# Reading the interface of a minibinder against leucyl/phenylalanyl-tRNA--protein transferase

The surface covered by this binder was a patch of beta strands and surrounding loops on bacterial leucyl/phenylalanyl-tRNA--protein transferase. The binder was a 67-residue miniprotein that met the patch with two helices and a C-terminal tail. Every structure and outcome described here came from a structure prediction model, and binding was never measured.

Target sequence: MRGSIVFPDPRSADEDGLLCVGGDLKVDTLVSAYSQGIFPWPQEGLPLLWFSPPRRGVLDFSEVHWPKRFLRELKDPDYKITFNQAFAQVIQECAKTPRSHESGTWILPPIVGAYERFHKAGYAHSVECWREGRLVGGLYGVFVEGVFSGESMFHKESSTSKRCLHALVQKLSSQGLGWMDIQMVTPILETFGGKYISREEYLERLAKAHGNPVDITL

Starting binder: MTRKEKNELILRQVIAFEAKAKRELAEFLASGSTKYADFYIGKYKYQIRLGKVLTRFIKANKFVLLQ

On the target, the strands presented the mostly nonpolar L18, C20, V21, L49 and W50. Around them lay an N-terminal segment with I5 and F7, an acidic loop with D14, E15 and D16, a loop running from W41 to P47, and another bearing P98 and W106.

Each mutant was made from the reference, meaning the best design up to that point, and was compared with it. The starting binder was the first reference. Substitutions always refer to the binder.

## The helices and the surface around target P47

The first mutant, D38->E, left predicted binding about the same. Position 38 lay in the binder's second helix, and neither aspartate nor glutamate made a lasting contact with the target. The substitution kept the negative charge and added one methylene group, which apparently mattered little away from the interface. The starting binder remained the reference.

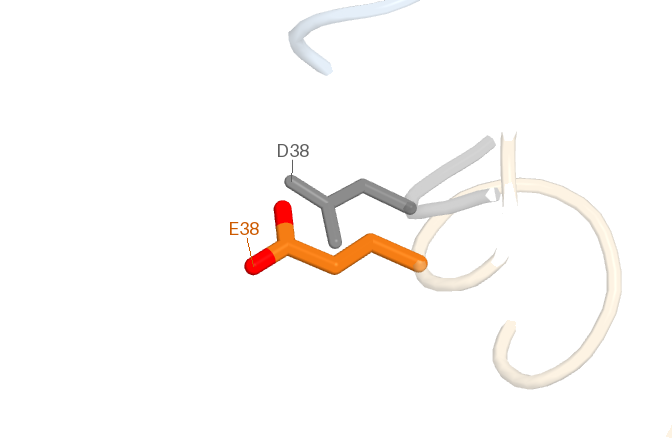
The site of D38->E, with the old side chain in gray and the new one in orange; target residues, blue in the close-ups, are too distant to be drawn here. Dashes in these pictures mark polar contacts in a single prediction; the text counts only contacts that most of the models share.

With Q13->V, in the first helix, the design became a poorer predicted binder. The glutamine had only grazed target G45, L46 and P47, and the model could not place the valine mutant with confidence, so the contacts did not explain the loss. Glutamine was kept.

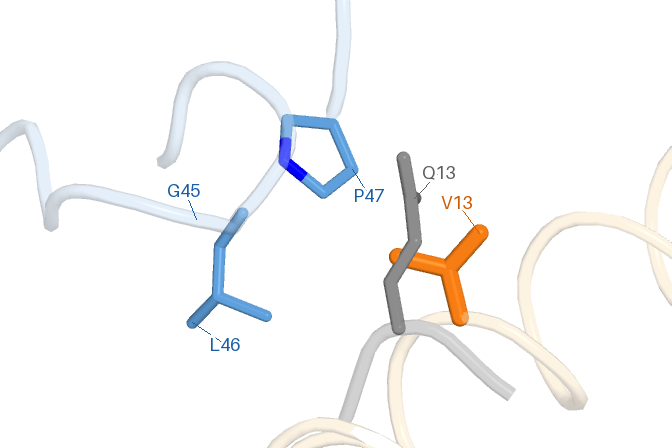
Q13->V beside target G45, L46 and P47.

One turn earlier in that helix, I10->F made the modelled interaction stronger. Isoleucine had rested against target P47, whereas phenylalanine reached both P47 and V21. The longer, flat side chain plausibly suited this spot because it could span nonpolar surfaces on a loop and a strand. Elsewhere, binder F39 and K43 gained contact with target W106, while binder V14 lost its contact with target L46. This mutant became the reference.

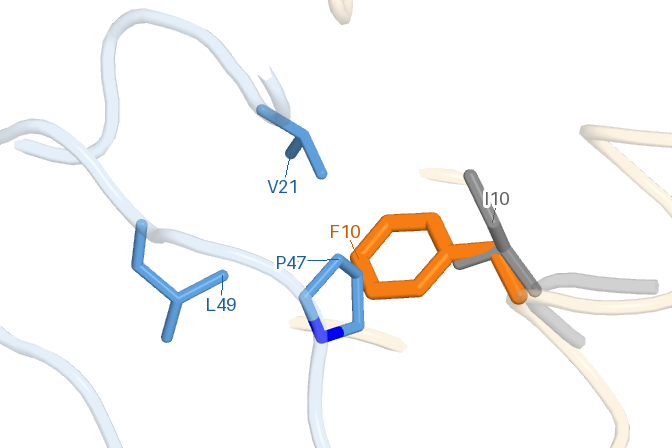
I10->F with target V21, P47 and L49.

F17->I, farther along the first helix, made the design far less likely to bind, by the model. The phenylalanine had lain against target Q43 and L46. Isoleucine kept L46 but met G45 in place of Q43, and in the second helix both the packing of binder V53 and the salt bridge of binder R56 with target D16 disappeared. Hydrophobic character alone seemed insufficient at position 17, perhaps because a short, branched side chain could not reproduce the reach and broad face of a ring. F17 stayed.

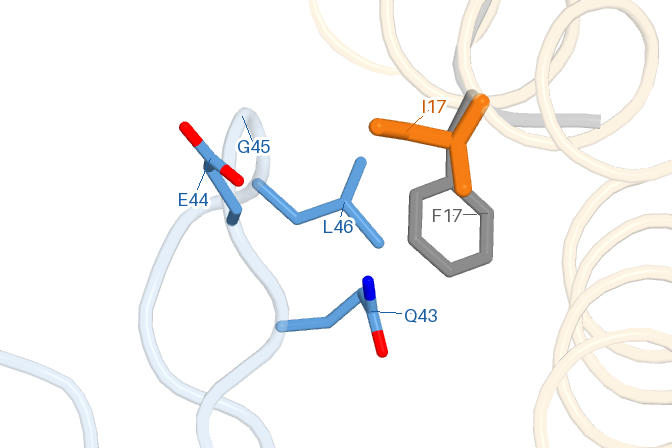
F17->I next to target Q43, E44, G45 and L46.

Predicted binding was also far weaker for the double mutant F17->H/R56->K. Histidine stayed against target L46 and formed a hydrogen bond to the backbone of E44, but no longer covered Q43. In the second helix, arginine had formed salt bridges with target E15 and D16, while lysine found no stable partner. Binder F39 and K43 also lost target W106, and binder V53 lost target D16.

Lysine preserves a positive charge, but lacks the broad guanidinium group that helps arginine engage neighboring carboxylates. That difference, the smaller and more polar ring at position 17, or both could have caused the decline. Neither substitution was kept.

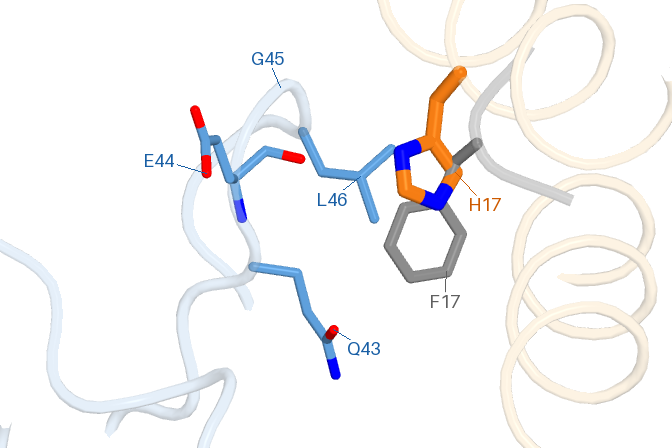
The F17->H substitution with target Q43, E44, G45 and L46.

F10->W/K43->R changed one residue in each helix and gave a poorer predicted binder. Tryptophan retained target V21 and P47 and added G22, while arginine only skimmed the target W106 against which lysine had rested. The binder also shifted on the surface. Its V14 and L54 gained target L46, but its F39, L50 and V53 lost target W106, Q43 and D16, respectively.

The bulkier indole may have displaced the binder, although its effect could not be separated from that of the arginine. A local gain in contact can come with losses across the interface. The reference kept F10 and K43.

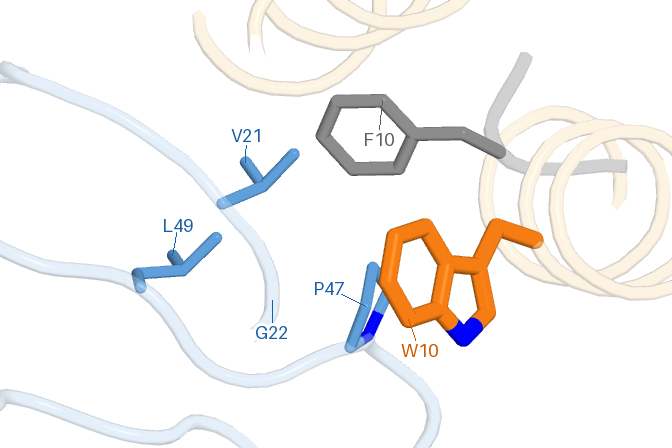
F10->W among target V21, G22, P47 and L49.

## The C-terminal tail and the first helix

In the tail, L65->Y made the design more likely to bind, by the model. Leucine and tyrosine both lay against target V21, so no new partner accounted for the gain. An aromatic ring may simply have covered the valine more effectively. Y65 was carried forward alongside F10 in the new reference.

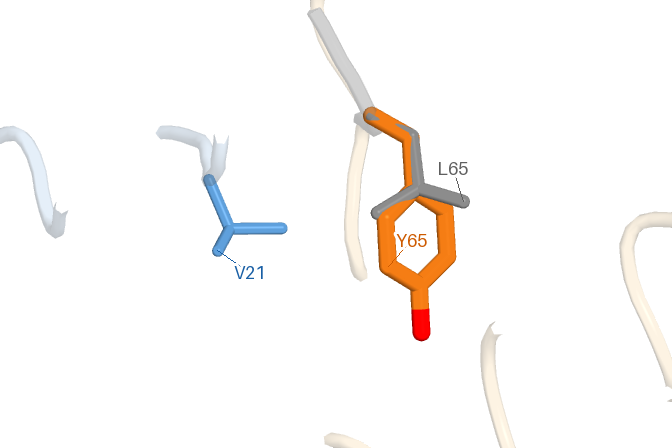
L65->Y beside target V21.

Back in the first helix, F17->D weakened the modelled interaction greatly. Where phenylalanine had covered target Q43 and L46, aspartate made only glancing contact with E44 and L46. A short carboxylate offers little to a leucine and could be repelled by a nearby glutamate. Like the isoleucine and histidine mutants, this one lost the contact between position 17 and target Q43, consistent with a preference for a large nonpolar ring. The reference was unchanged.

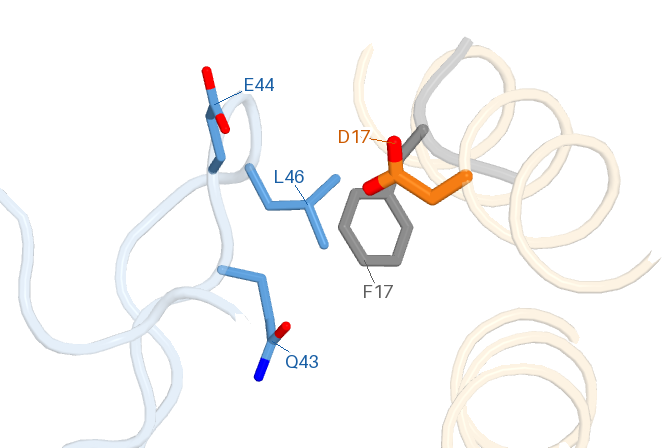
F17->D with target Q43, E44 and L46.

The tail mutant L66->S was a far poorer predicted binder. Leucine had nestled among target I5, F7, C20, V21, G22, G23 and W50, with its backbone hydrogen-bonded to that of V21. Serine retained only I5, and the backbone bond was gone. Serine has the same main-chain groups as leucine, so the likely lesson was that the nonpolar side chain had held the tail where its backbone could pair with the target strand. L66 was retained.

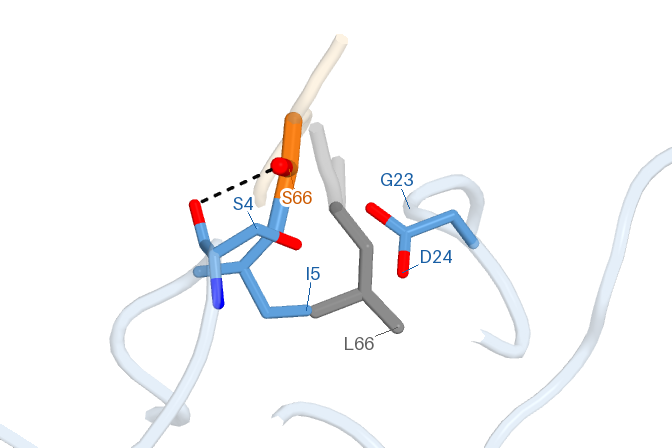
L66->S, with the old binder laid onto the new pose and target S4, I5, G23 and D24 drawn.

## Along the second helix

G42->A made no appreciable difference to predicted binding. Neither glycine nor alanine had a consistent contact with the target. Alanine generally favors a helix more than glycine does, but any such benefit did not show in this comparison, and the substitution was not adopted.

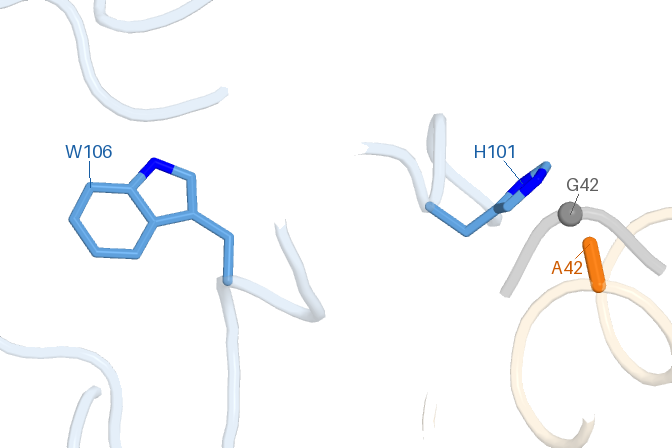
G42->A with target H101 and W106.

By the model, the Y40->N mutant was about as likely to bind as the reference. Tyrosine had leaned on target P98, and asparagine gave up that contact without making another. Aromatic rings often pair well with proline, yet this pairing appeared dispensable, possibly because binder Y36 and F39 also lay against the same residue. The reference kept Y40.

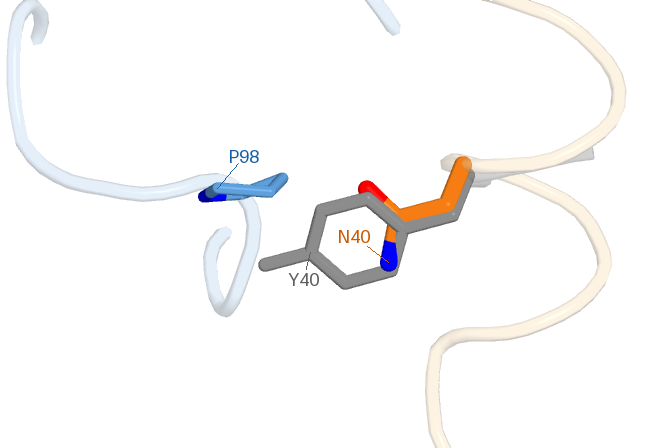
Y40->N near target P98.

With G42->N, the modelled interaction again held about level. Asparagine, like glycine, found no regular partner on the target. Position 42 had thus accepted both a small nonpolar side chain and a polar one, which suggested that it contributed little to recognition. Glycine remained.

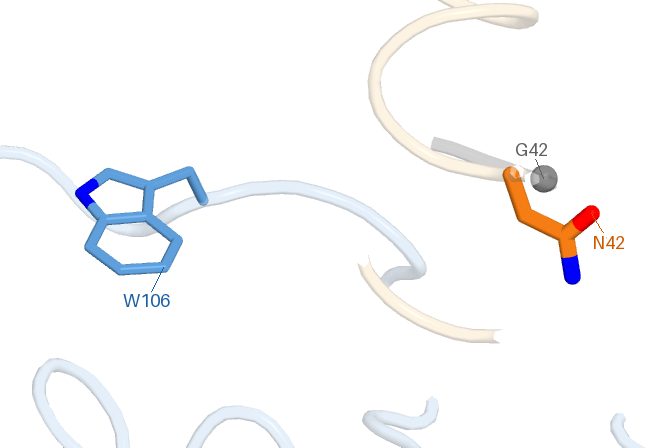
G42->N shown with target W106.

Toward the end of the helix, L54->E/F57->I made predicted binding much weaker. In the reference, L54 had sat against target L18 and L49, and F57 against target D14. The mutant had no reliable placement, so its contacts could not be read. Glutamate would have brought a charge to a pair of leucines, and isoleucine would have removed a broad ring from the edge of the acidic loop. Either was a plausible cost, but neither was tested alone, and both substitutions were dropped.

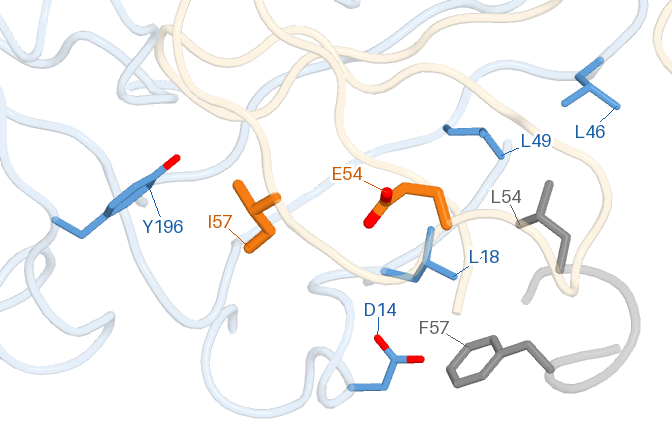
L54->E/F57->I, with the mutant laid onto the earlier design's pose and target D14, L18, L46, L49 and Y196 drawn.

## The tail, the acidic loop and the helical faces

Y65->F/Q67->N, both in the tail, produced a better predicted binder. Phenylalanine lay against target V21 just as tyrosine had, so that contact did not need the hydroxyl group. At the binder's terminus, glutamine had brushed target I5, and asparagine brushed both I5 and G23. These small differences did not clearly explain the improvement, and neither substitution could be credited alone. Both joined F10 in the new reference.

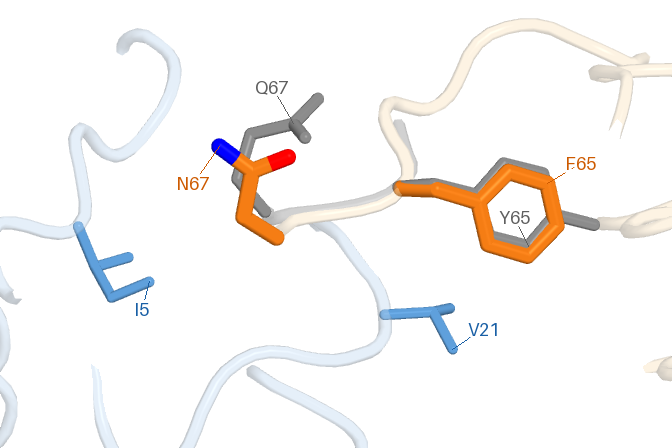
Y65->F/Q67->N with target I5 and V21.

The modelled interaction became weaker with R56->M in the second helix. Arginine had paired with target E15 and D16, whereas methionine made no persistent contact. Methionine is long and flexible but uncharged, so the loss of the salt bridges was the likely cause. Lysine had also failed to hold those partners in the earlier double mutant, suggesting that the shape of arginine mattered along with its charge. R56 was kept.

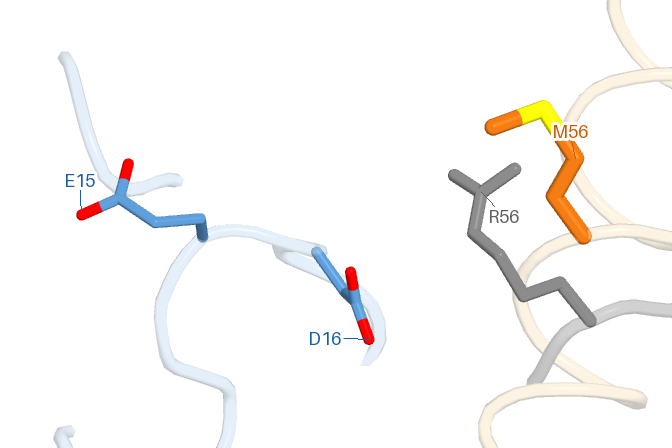
R56->M beside target E15 and D16.

F10->Q, in the first helix, left the design far less likely to bind, by the model. In this reference the phenylalanine contacted target V21, P47 and L49, and with glutamine the model found no dependable arrangement of the complex. A polar amide was presumably a poor match for that nonpolar cluster. Taken with the isoleucine and tryptophan variants, the result pointed to a need for both nonpolar character and a suitable size. F10 stayed in place.

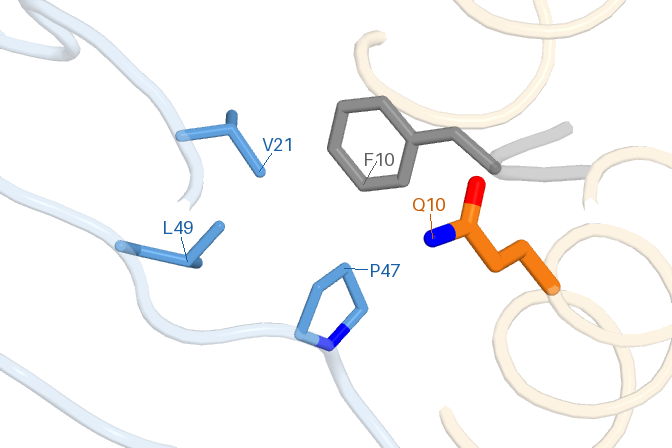
F10->Q with target V21, P47 and L49.

Q13->M/K43->V, with one substitution in each helix, was a much poorer predicted binder. Methionine settled against target L46 and P47, which glutamine had only grazed, and binder F39 gained target R99. Valine, however, made just marginal contact with target T105 and W106, where lysine had lain against W106.

The long aliphatic stem of lysine can rest on an indole ring, while valine is short and less suited to a helix. Both mutants that replaced K43 loosened this contact and fared worse, but each carried a second substitution, so the role of K43 remained an inference. The pair was not carried forward.

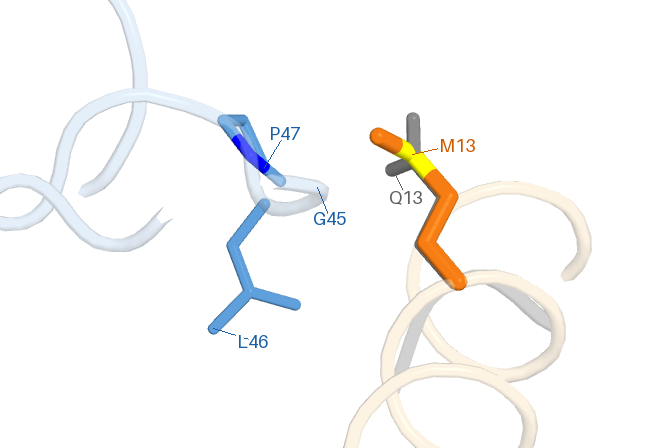
The Q13->M substitution beside target G45, L46 and P47.

## The interface as a whole

The best design of the series differed from the start by I10->F/L65->F/Q67->N. It was a far better predicted binder than the starting design, and its interface was modelled with confidence.

Final binder: MTRKEKNELFLRQVIAFEAKAKRELAEFLASGSTKYADFYIGKYKYQIRLGKVLTRFIKANKFVFLN

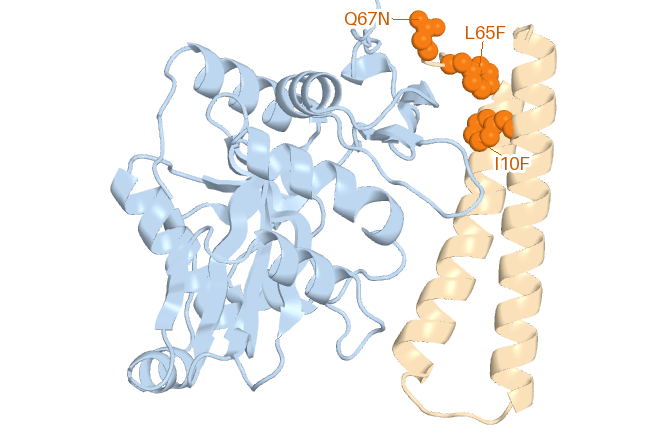
The whole final complex, with the target in pale blue, the binder in pale orange and the side chains that differ from the start as orange spheres.

On the binder's first helix, the predictions favored phenylalanine at position 10, spanning target V21, P47 and L49, and at position 17, covering target Q43 and L46. In the tail, they favored an aromatic ring at position 65 over target V21, and leucine at position 66 in the pocket lined by target I5, F7, C20 and W50. The backbones of binder V64 and L66 paired with that of target V21.

On the second helix, the clearest preference was for arginine at position 56, facing target E15 and D16. Binder L54 against target L18 and L49, F57 against target D14 and L18, and K43 against target W106 also appeared worth preserving, although that evidence came only from double mutants. Binder Y46 hydrogen-bonded to target W41 and lay against W106, but was never varied. Positions 38, 40 and 42 tolerated the substitutions tried without benefiting from them.

The predictions argued against polar or charged side chains at the nonpolar anchors, against trading the rings at positions 10 and 17 for branched aliphatic groups, and against removing the arginine at the acidic loop. More tentatively, they disfavored a ring as large as tryptophan at position 10. Overall, they favored closely fitted nonpolar side chains over the target's strands and adjoining loop, a tail anchored beside target V21, and salt bridges at the acidic edge.